Interviewer: What surface does the binder cover on this target, a fluoroacetyl-CoA-specific thioesterase-like domain-containing protein from the Nitrospinae/Tectomicrobia group?

Designer: The site spans one face of a helix, a neighboring strand and the loops around them. Every structure and binding effect here is a computed estimate, and only experiments could confirm it.

Interviewer: The target sequence is MGIEDIPGGAEGAYTVTVAEEHVPPHLRGTNAEVVSTPDLVRFMELACFGAIEPYLAPDFTSVGTVVHLKHLAGTPTGMRLEARARLVERDRRRFVFEAEIFDEEEKVAEGRHERFAVPRERSNEKLAGKIAKVRGRA

The starting design, a 90-residue minibinder, is MRLFGFSRERTDYTYEELARIAEAASREVKRRARAGKLPPGSPKQRELVKIMNGIFQLMYQPRDPAAKAEIVREINRSFEEFERLEREAQ

Predicted structure:
């Protein structure tokens, strides 16, 4: 029940074609338009999220807590990327993933990511206070 | 009309429509997993996760129409494979 039923070795993947919006602004319009490192981080995160989301209880989801990624090679616009993630460690609500990203030619990134399973319902008093402060500004 | 209310050729979803589709997808994926019908690494699991992630990508509201269309094509490819796997299981 709940988050205890997640199988060891859970895997996730995400596939995307690099588009102009993924290119760092300073490279747009040049002959070196390649995907940005932050977008690779987002693609890795989606792969990791997808690996465990199906197996969390309906009232749970996960949030990212640690991101570590090495950007090893550039990928131009028009080329496909595949982020692949697998669960390698679990400690109660904490999940640790290893991830790799490939383009059509080679591995272009590798990383390690941590996610924490949380109830969809807020129970964090600090966050509730921050939300109230922002909503009171109007 | 595909599972979760996703249309094959449509690319002009509002955020609210995508949110409803994403919620429906998440509920169905979890329902299947709890019923033992979605083992990790299974072909169906991989395709449903790709669909769910594609819908979330559309919710980021990509500005480039070509990029949006490509995301929709990827979602449709995964739907086609998922539907094929469902037919084979019957």
């Amino acid at each position: 029940m709940g988050i205890e039923d997640i199988p060891g070795g859970a895997e996730g993947a995400y596939t995307v074609t690099v588009a102009e919006e993924h290119v760092p602004p300073h490279l747009r319009g040049t002959n070196a338009e390649v995907v940005s490192t932050p977008d690779l981080v987002r693609f890795m995160e989606l792969a990791c999220f997808g690996a465990i989301e199906p197996y969390l209880a309906p009232d749970f989801t996960s949030v990212g807590t640690v991101v570590h990624l090495k950007h090893l090679a550039g990928t131009p616009t028009g080329m496909r990327l595949e982020a692949r993630a697998r669960l390698v460690e679990r400690d109660r609500r904490r999940f640790v993933f290893e991830a790799e990203i490939f383009d059509e030619e080679e591995k272009v990134a590798e990383g390690r990511h941590e996610r924490f399973a949380v109830p969809r319902e807020r129970s964090n008093e600090k966050l509730a206070g921050k939300i109230a402060k922002v909503r009171g500004r109007a | 009309m595909r599972l979760f209310g996703f249309s094959r050729e449509r690319t002009d979803y509002t955020y609210e429509e995508l949110a409803r589709i994403a919620e429906a997808a998440s509920r169905e994926v979890k329902r299947r997993a709890r019923a033992g019908k979605l083992p990790p690494g299974s072909p169906k699991q991989r395709e449903l996760v790709k669909i769910m992630n594609g819908i979330f990508q559309l919710m980021y509201q990509p500005r480039d129409p070509a990029a949006k269309a490509e995301i929709v094509r990827e979602i449709n490819r995964s739907f086609e494979e998922f539907e094929r796997l469902e037919r084979e299981a019957q």

How does a candidate with the binder changes p.Arg27Glu/p.Lys30Arg/p.Leu48Phe compare with that start?

Designer: It ranks lower. The changes reverse one charge and keep another in helix 1, and add an aromatic ring in helix 2. Neither design has a reliable placement on the target, so contacts cannot explain the difference.

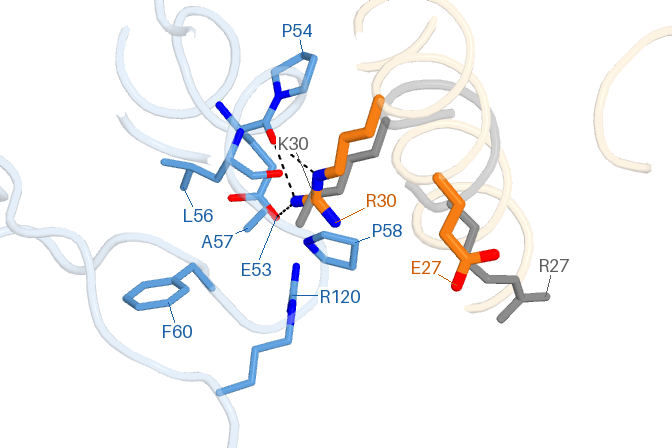
Binder changes p.Arg27Glu/p.Lys30Arg near target Glu53, Pro54 and Arg120, with old side chains gray, new ones orange and target residues blue. These views use one predicted model apiece and draw its polar contacts as dashes; only those that persist from model to model count as bonds in the text.

Interviewer: What about p.Ala33Val alone, in helix 1?

Designer: The calculation disfavors it. Valine adds branched, nonpolar bulk, but the binder's position remains uncertain and no contact accounts for the result.

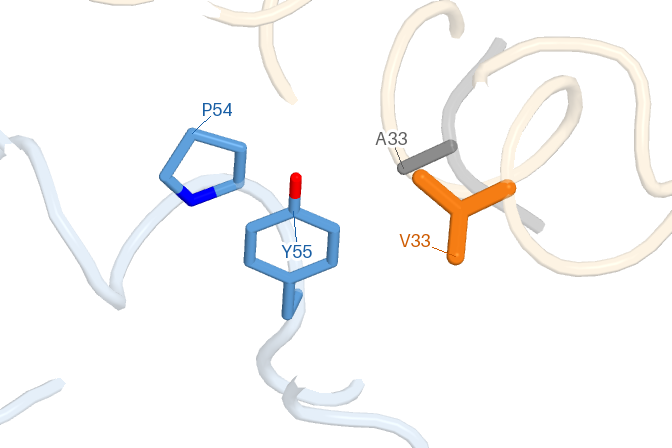
Binder p.Ala33Val with target Pro54 and Tyr55.

Interviewer: And p.Pro40Tyr/p.Asp64Asn/p.Glu74Ser?

Designer: That candidate ranks worse. It replaces a rigid loop proline and removes two negative charges, in another loop and in helix 3. With no dependable pose to interpret, the cause is unclear, and the start remains the running best.

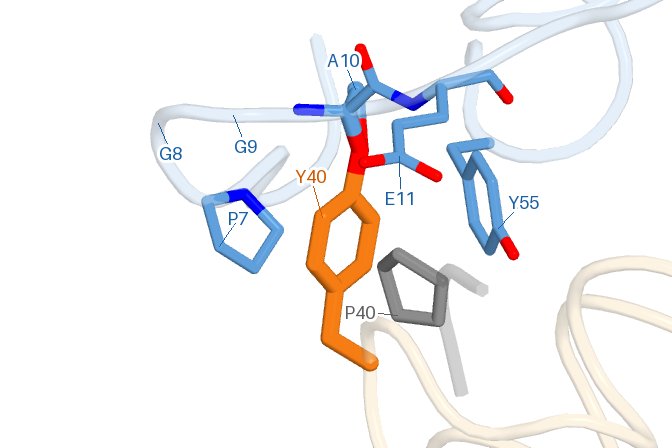
Binder p.Pro40Tyr with the target stretch from Pro7 to Glu11, and Tyr55.

Interviewer: What does p.Gln57Asp do in helix 2?

Designer: The modelled interface improves, and this becomes the running best. The binder now has a well-defined pose, in which its Asp57 hydrogen-bonds to and rests against target Tyr14 and forms a salt bridge with target Arg42. Neutral glutamine cannot supply that charge pairing, so the short acidic side chain plausibly helps locate the binder.

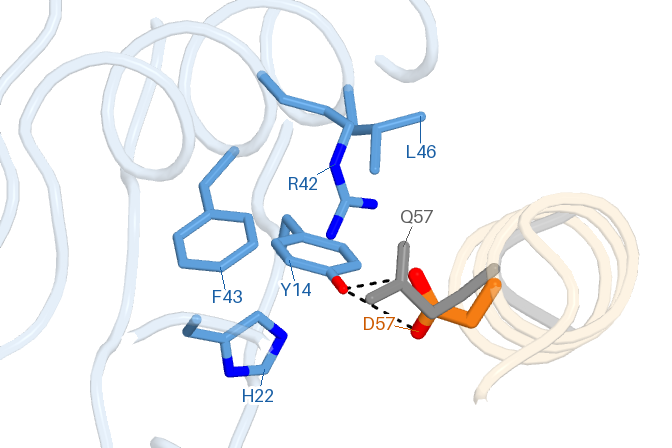
Binder p.Gln57Asp with target Tyr14, Arg42 and Leu46.

Interviewer: How does p.Val29Arg/p.Tyr60Lys fare?

Designer: It ranks far lower. In the running best, binder Val29 in helix 1 touches target Pro54, and binder Tyr60 in helix 2 lies against target Arg42. The candidate has no credible pose. Both replacements are long and positive, and lysine might be repelled by Arg42, though their effects cannot be separated.

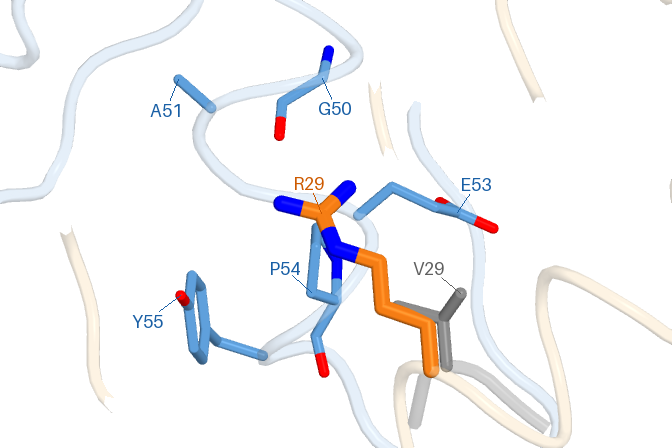
Binder p.Val29Arg, laid onto the earlier design's pose, with target Glu53, Pro54 and Tyr55.

Interviewer: What happens with p.Ser26Tyr/p.Asp57Gln?

Designer: The candidate is predicted to bind more weakly. Binder Ser26, in helix 1, hydrogen-bonds to target Glu53 and Arg120, while binder Asp57 engages target Tyr14 and Arg42. With both replaced, the placement becomes uncertain again. Undoing the change that established the pose is the likelier cause, although the tyrosine is not tested alone.

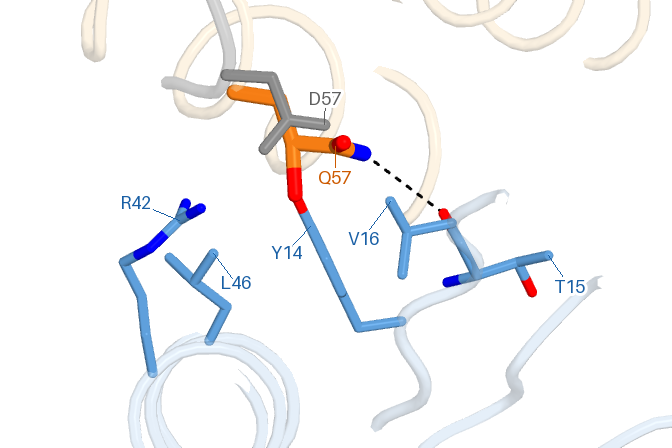
Binder p.Asp57Gln with target Tyr14, Arg42 and Leu46.

Interviewer: And p.Ser26Tyr/p.Leu38Pro/p.Val49Ile?

Designer: This one ranks higher, and all three changes carry forward. Binder Tyr26 keeps the hydrogen bond to target Glu53, adds one to the backbone of Phe60, and lays its ring against Glu53 and Arg120. Tyrosine offers both a broad surface and a polar tip, which seems to suit this charged patch.

In the binder's loop, Pro38 retains the backbone hydrogen bond to target Tyr55. The pose shifts, with position 49 in helix 2 moving from target Gly50 to Gly12 and binder Arg34 reaching target Tyr55. No single change can claim the gain, but Tyr26 is evidently tolerated when Asp57 stays.

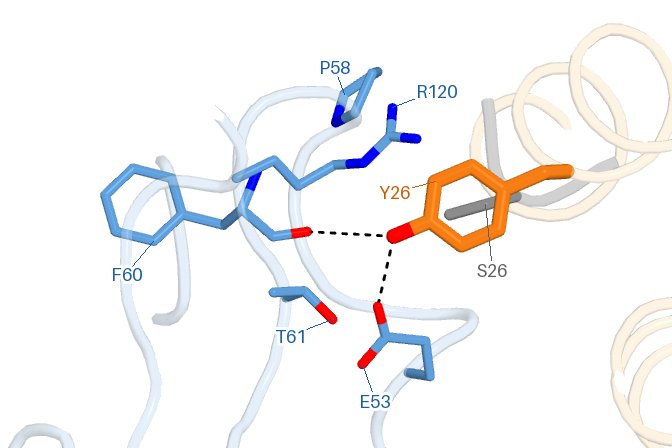
Binder p.Ser26Tyr with target Glu53, Phe60 and Arg120.

Interviewer: Where does p.Lys37Tyr/p.Gln45Glu/p.Ile49Leu land?

Designer: Far below the running best. Binder Lys37, in the loop, has a salt bridge with target Asp5 that tyrosine cannot make. Binder Gln45, in helix 2, only grazes target Glu11 and Tyr55, but glutamate there could repel Glu11. Leucine also reshapes the side chain that meets target Gly12. Any of these might explain why the pose is no longer well defined.

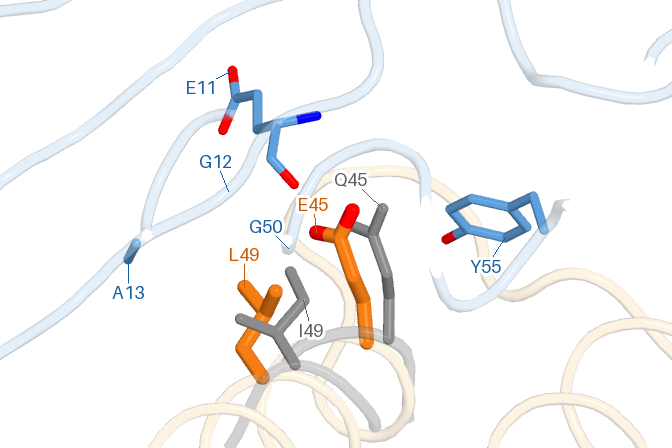
Binder p.Gln45Glu/p.Ile49Leu with target Glu11, Gly12 and Tyr55.

Interviewer: What about p.Ala33Ile/p.Lys37Arg/p.Pro40Leu?

Designer: The calculation strongly disfavors it, and finds no reliable placement. In the running best, binder Ala33 sits against target Pro54 and Tyr55, and binder Pro40 nestles against target Pro7, Gly9, Ala10 and Glu11. Isoleucine may be too bulky, or the loop may need proline's rigidity. Arginine preserves the charge facing target Asp5, making it a less obvious suspect.

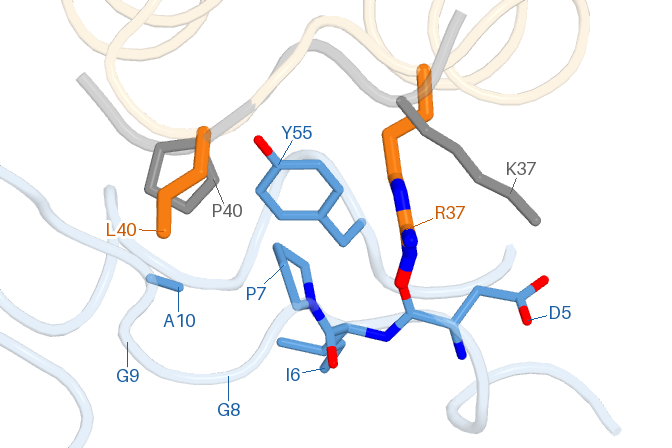
Binder p.Lys37Arg/p.Pro40Leu with target Asp5, Pro7, Gly9 and Ala10.

Interviewer: How does p.Val29Leu do by itself?

Designer: It ranks much worse. Binder Val29 touches target Pro54, and with leucine the binder has no settled position. Both residues are nonpolar, so size or shape is the probable issue. The earlier result with the still longer arginine fits that reading.

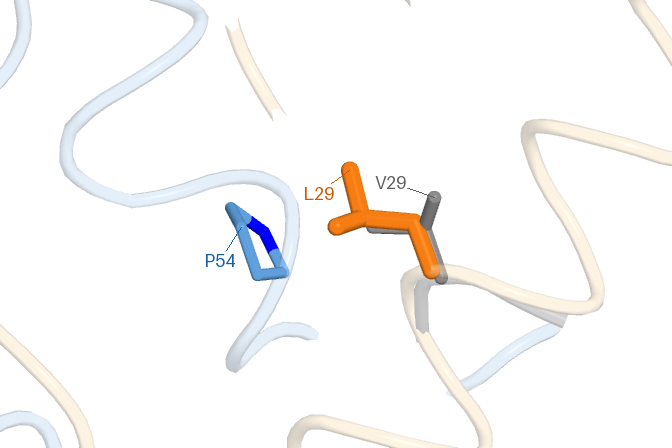
Binder p.Val29Leu with target Pro54.

Interviewer: What comes of p.Lys37Arg/p.Asn53Gln/p.Phe56Leu?

Designer: Tighter binding is predicted, making this the running best. Binder Arg37 still lies against target Asp5, with a hydrogen bond to its backbone replacing the salt bridge. In helix 2, the longer Gln53 keeps contact with target Tyr14 and hydrogen-bonds to the backbone of Thr15, where asparagine reaches that of Ala13.

Binder Leu56 touches target Tyr14, Leu46 and Phe49, whereas phenylalanine meets only Leu46. The smaller, more flexible side chain may settle better into that hydrophobic patch. Binder Met52 also gains contact with target Gly50, while binder Val29 loses its packing on Pro54. The credit belongs to the three changes together.

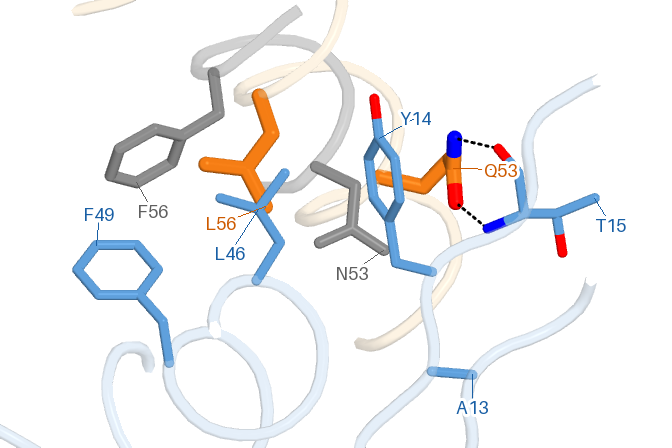
Binder p.Asn53Gln/p.Phe56Leu with target Tyr14, Thr15, Leu46 and Phe49.

Interviewer: And p.Glu23Gln/p.Met52Gln?

Designer: The modelled interface deteriorates sharply. Binder Glu23, in helix 1, forms a salt bridge with target Arg120, and binder Met52, in helix 2, spreads over target Phe49, Gly50, Glu53 and Pro54. The glutamines remove the charge from one and make the other polar. Either loss could be why no dependable pose remains.

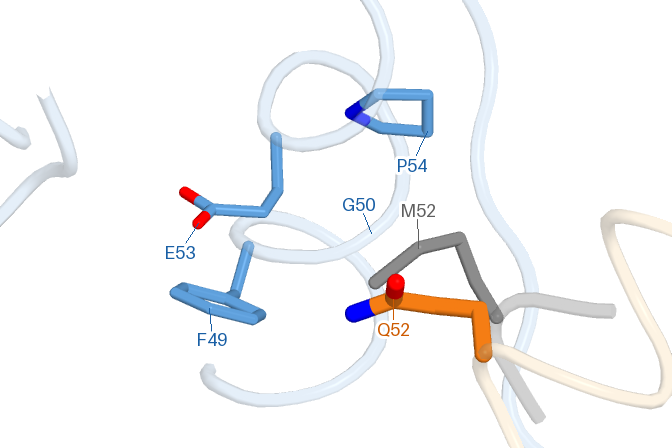
Binder p.Met52Gln with target Phe49, Gly50, Glu53 and Pro54.

Interviewer: What is the result of p.Arg34Ala/p.Gln45Arg?

Designer: It ranks far lower. Binder Arg34, in helix 1, touches target Tyr55 and Ala57 and hydrogen-bonds to the Tyr55 backbone, while alanine makes no lasting contact. Binder Arg45, however, gains hydrogen bonds to target Tyr55 and the Glu11 backbone, which glutamine merely brushes. With contacts both lost and gained, they do not readily explain so large a drop.

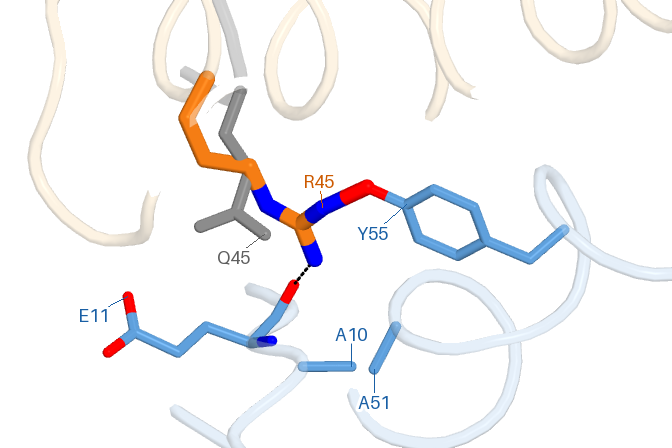
Binder p.Gln45Arg with target Ala10, Glu11 and Tyr55.

Interviewer: How about p.Pro38Ile/p.Gln53Asn/p.Gln61Met?

Designer: That is heavily disfavored by the calculation. Binder Asn53 still meets target Tyr14 but lacks glutamine's contact and backbone hydrogen bond with Thr15, which suggests that reach matters. The two loop changes offer little, as Ile38 skims target Tyr55 just as proline does and Met61 only grazes target Glu21. Losing proline's stiffness may also contribute.

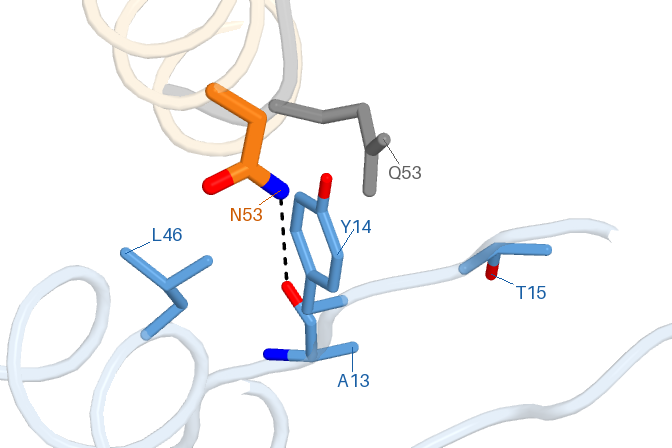
Binder p.Gln53Asn with target Ala13, Tyr14 and Thr15.

Interviewer: What does p.Tyr26Phe do?

Designer: The candidate is predicted to bind far more weakly. Only a hydroxyl is removed, yet the binder's ring loses its hydrogen bond to target Glu53, leaves Glu53 and Arg120, and moves against target Phe49 as the pose shifts. Since this change stands alone, it is good evidence that the hydroxyl matters, probably by holding the ring in a polar setting.

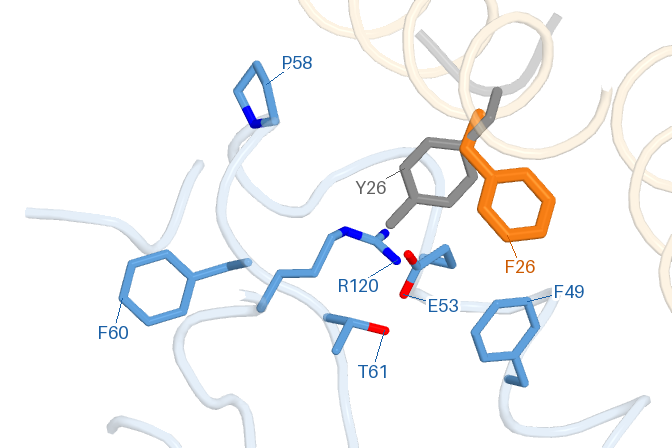
Binder p.Tyr26Phe with target Phe49, Glu53 and Arg120.

Interviewer: And p.Ala33Val/p.Lys44Arg?

Designer: It ranks better and becomes the running best. Binder Val33 meets target Pro54 and Tyr55 as alanine does, perhaps filling the space more snugly. Position 44, in helix 2, has no persistent target contact with either side chain, and binder Arg34 loses its hold on target Tyr55 and Ala57, so the contacts leave the gain largely unexplained. The same valine ranks lower in the starting design, so its effect may depend on an established pose or on the accompanying change.

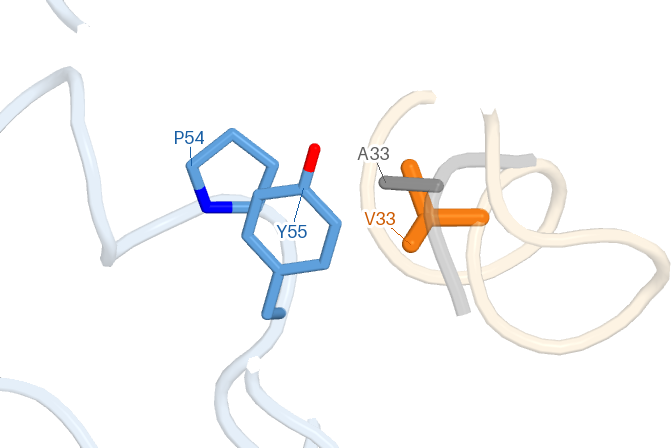
Binder p.Ala33Val with target Pro54 and Tyr55.

Interviewer: How does p.Glu23Arg/p.Arg27Ala/p.Met52Gln compare?

Designer: Its modelled interface deteriorates greatly. Alanine removes the positive charge of binder Arg27 near target Arg120, but reversing the charge at binder position 23 forfeits the salt bridge to that same residue. Binder Gln52 hydrogen-bonds to the target's Gly50 backbone and touches Pro54, yet lacks methionine's packing on Phe49 and Glu53. Binder Tyr26 also loses its hydrogen bond to target Glu53. Both candidates with Gln52 replace Glu23 too, so the blame cannot be divided.

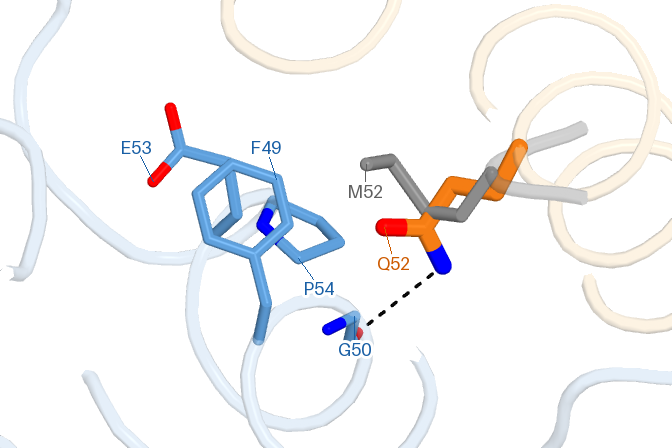
Binder p.Met52Gln with target Phe49, Gly50, Glu53 and Pro54.

Interviewer: What about p.Val29Tyr/p.Arg34Trp/p.Asp57Val?

Designer: It ranks much lower. Binder Trp34 covers target Tyr55 through Pro58, where arginine hardly makes contact, but Tyr29 only brushes target Glu53 and Pro54. Binder Val57 still touches target Tyr14 without aspartate's hydrogen bond. The pose shifts, and binder Arg37 loses its hydrogen bond to target Asp5. The added aromatic surface apparently cannot offset the lost polar contacts or possible crowding at position 29.

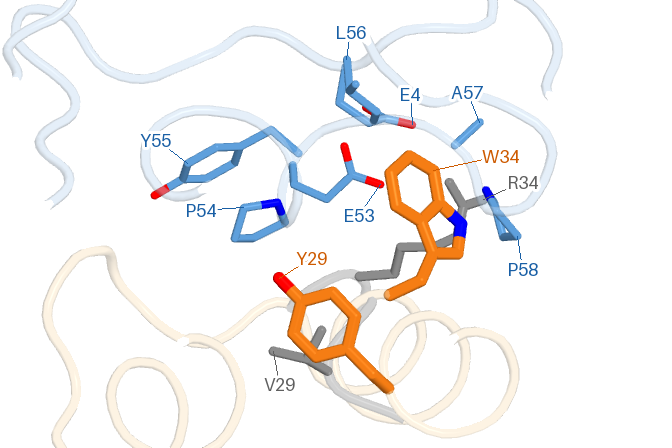
Binder p.Val29Tyr/p.Arg34Trp with the target stretch from Glu53 to Pro58.

Interviewer: Which design is best overall?

Designer: The one carrying p.Ser26Tyr/p.Ala33Val/p.Lys37Arg/p.Leu38Pro/p.Lys44Arg/p.Val49Ile/p.Asn53Gln/p.Phe56Leu/p.Gln57Asp. It ranks far higher than the start, and its interface is predicted with confidence.

Its sequence is MRLFGFSRERTDYTYEELARIAEAAYREVKRRVRAGRPPPGSPRQRELIKIMQGILDLMYQPRDPAAKAEIVREINRSFEEFERLEREAQ

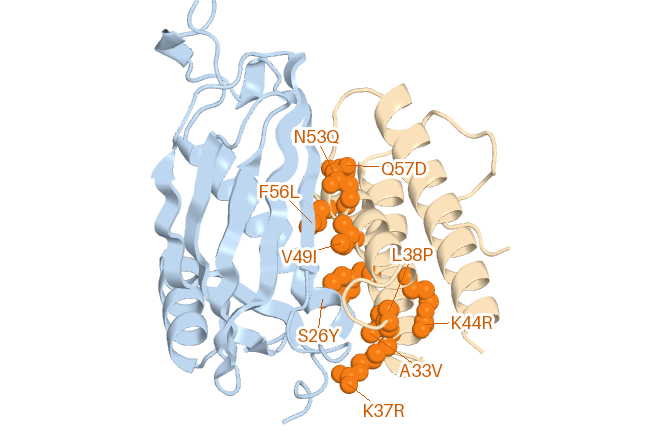
The whole final complex, with the target pale blue, the binder pale orange and side chains that differ from the start as orange spheres.

Interviewer: So what does this target want from a binder?

Designer: The predictions favor nonpolar packing bordered by well-placed polar groups. On binder helix 2, Met52 and Leu56 cover the target helix around Leu46, Phe49 and Gly50, and Tyr60 lies against target Arg42 and Leu46. Along the target strand, they favor a nonpolar Ile49 at Gly12 and Ala13, a Gln53 long enough to reach the Thr15 backbone, and an Asp57 that hydrogen-bonds to Tyr14.

On binder helix 1, they favor Tyr26 with its hydroxyl at target Glu53 and Arg120, flanked by acidic Glu23 pairing with Arg120 and basic Lys30 pairing with Glu53. A compact Val33 fits against target Pro54 and Tyr55, and the binder's loop presents a positive Arg37 to target Asp5.

The calculation disfavors removing the hydroxyl at binder position 26, enlarging Val29 or giving up Asp57. On the weaker evidence of combined changes, it also disfavors a polar residue at 52, losing the acid at 23 and replacing the loop prolines. The clearest support, from single changes, is for Asp57, Tyr26 and Val29.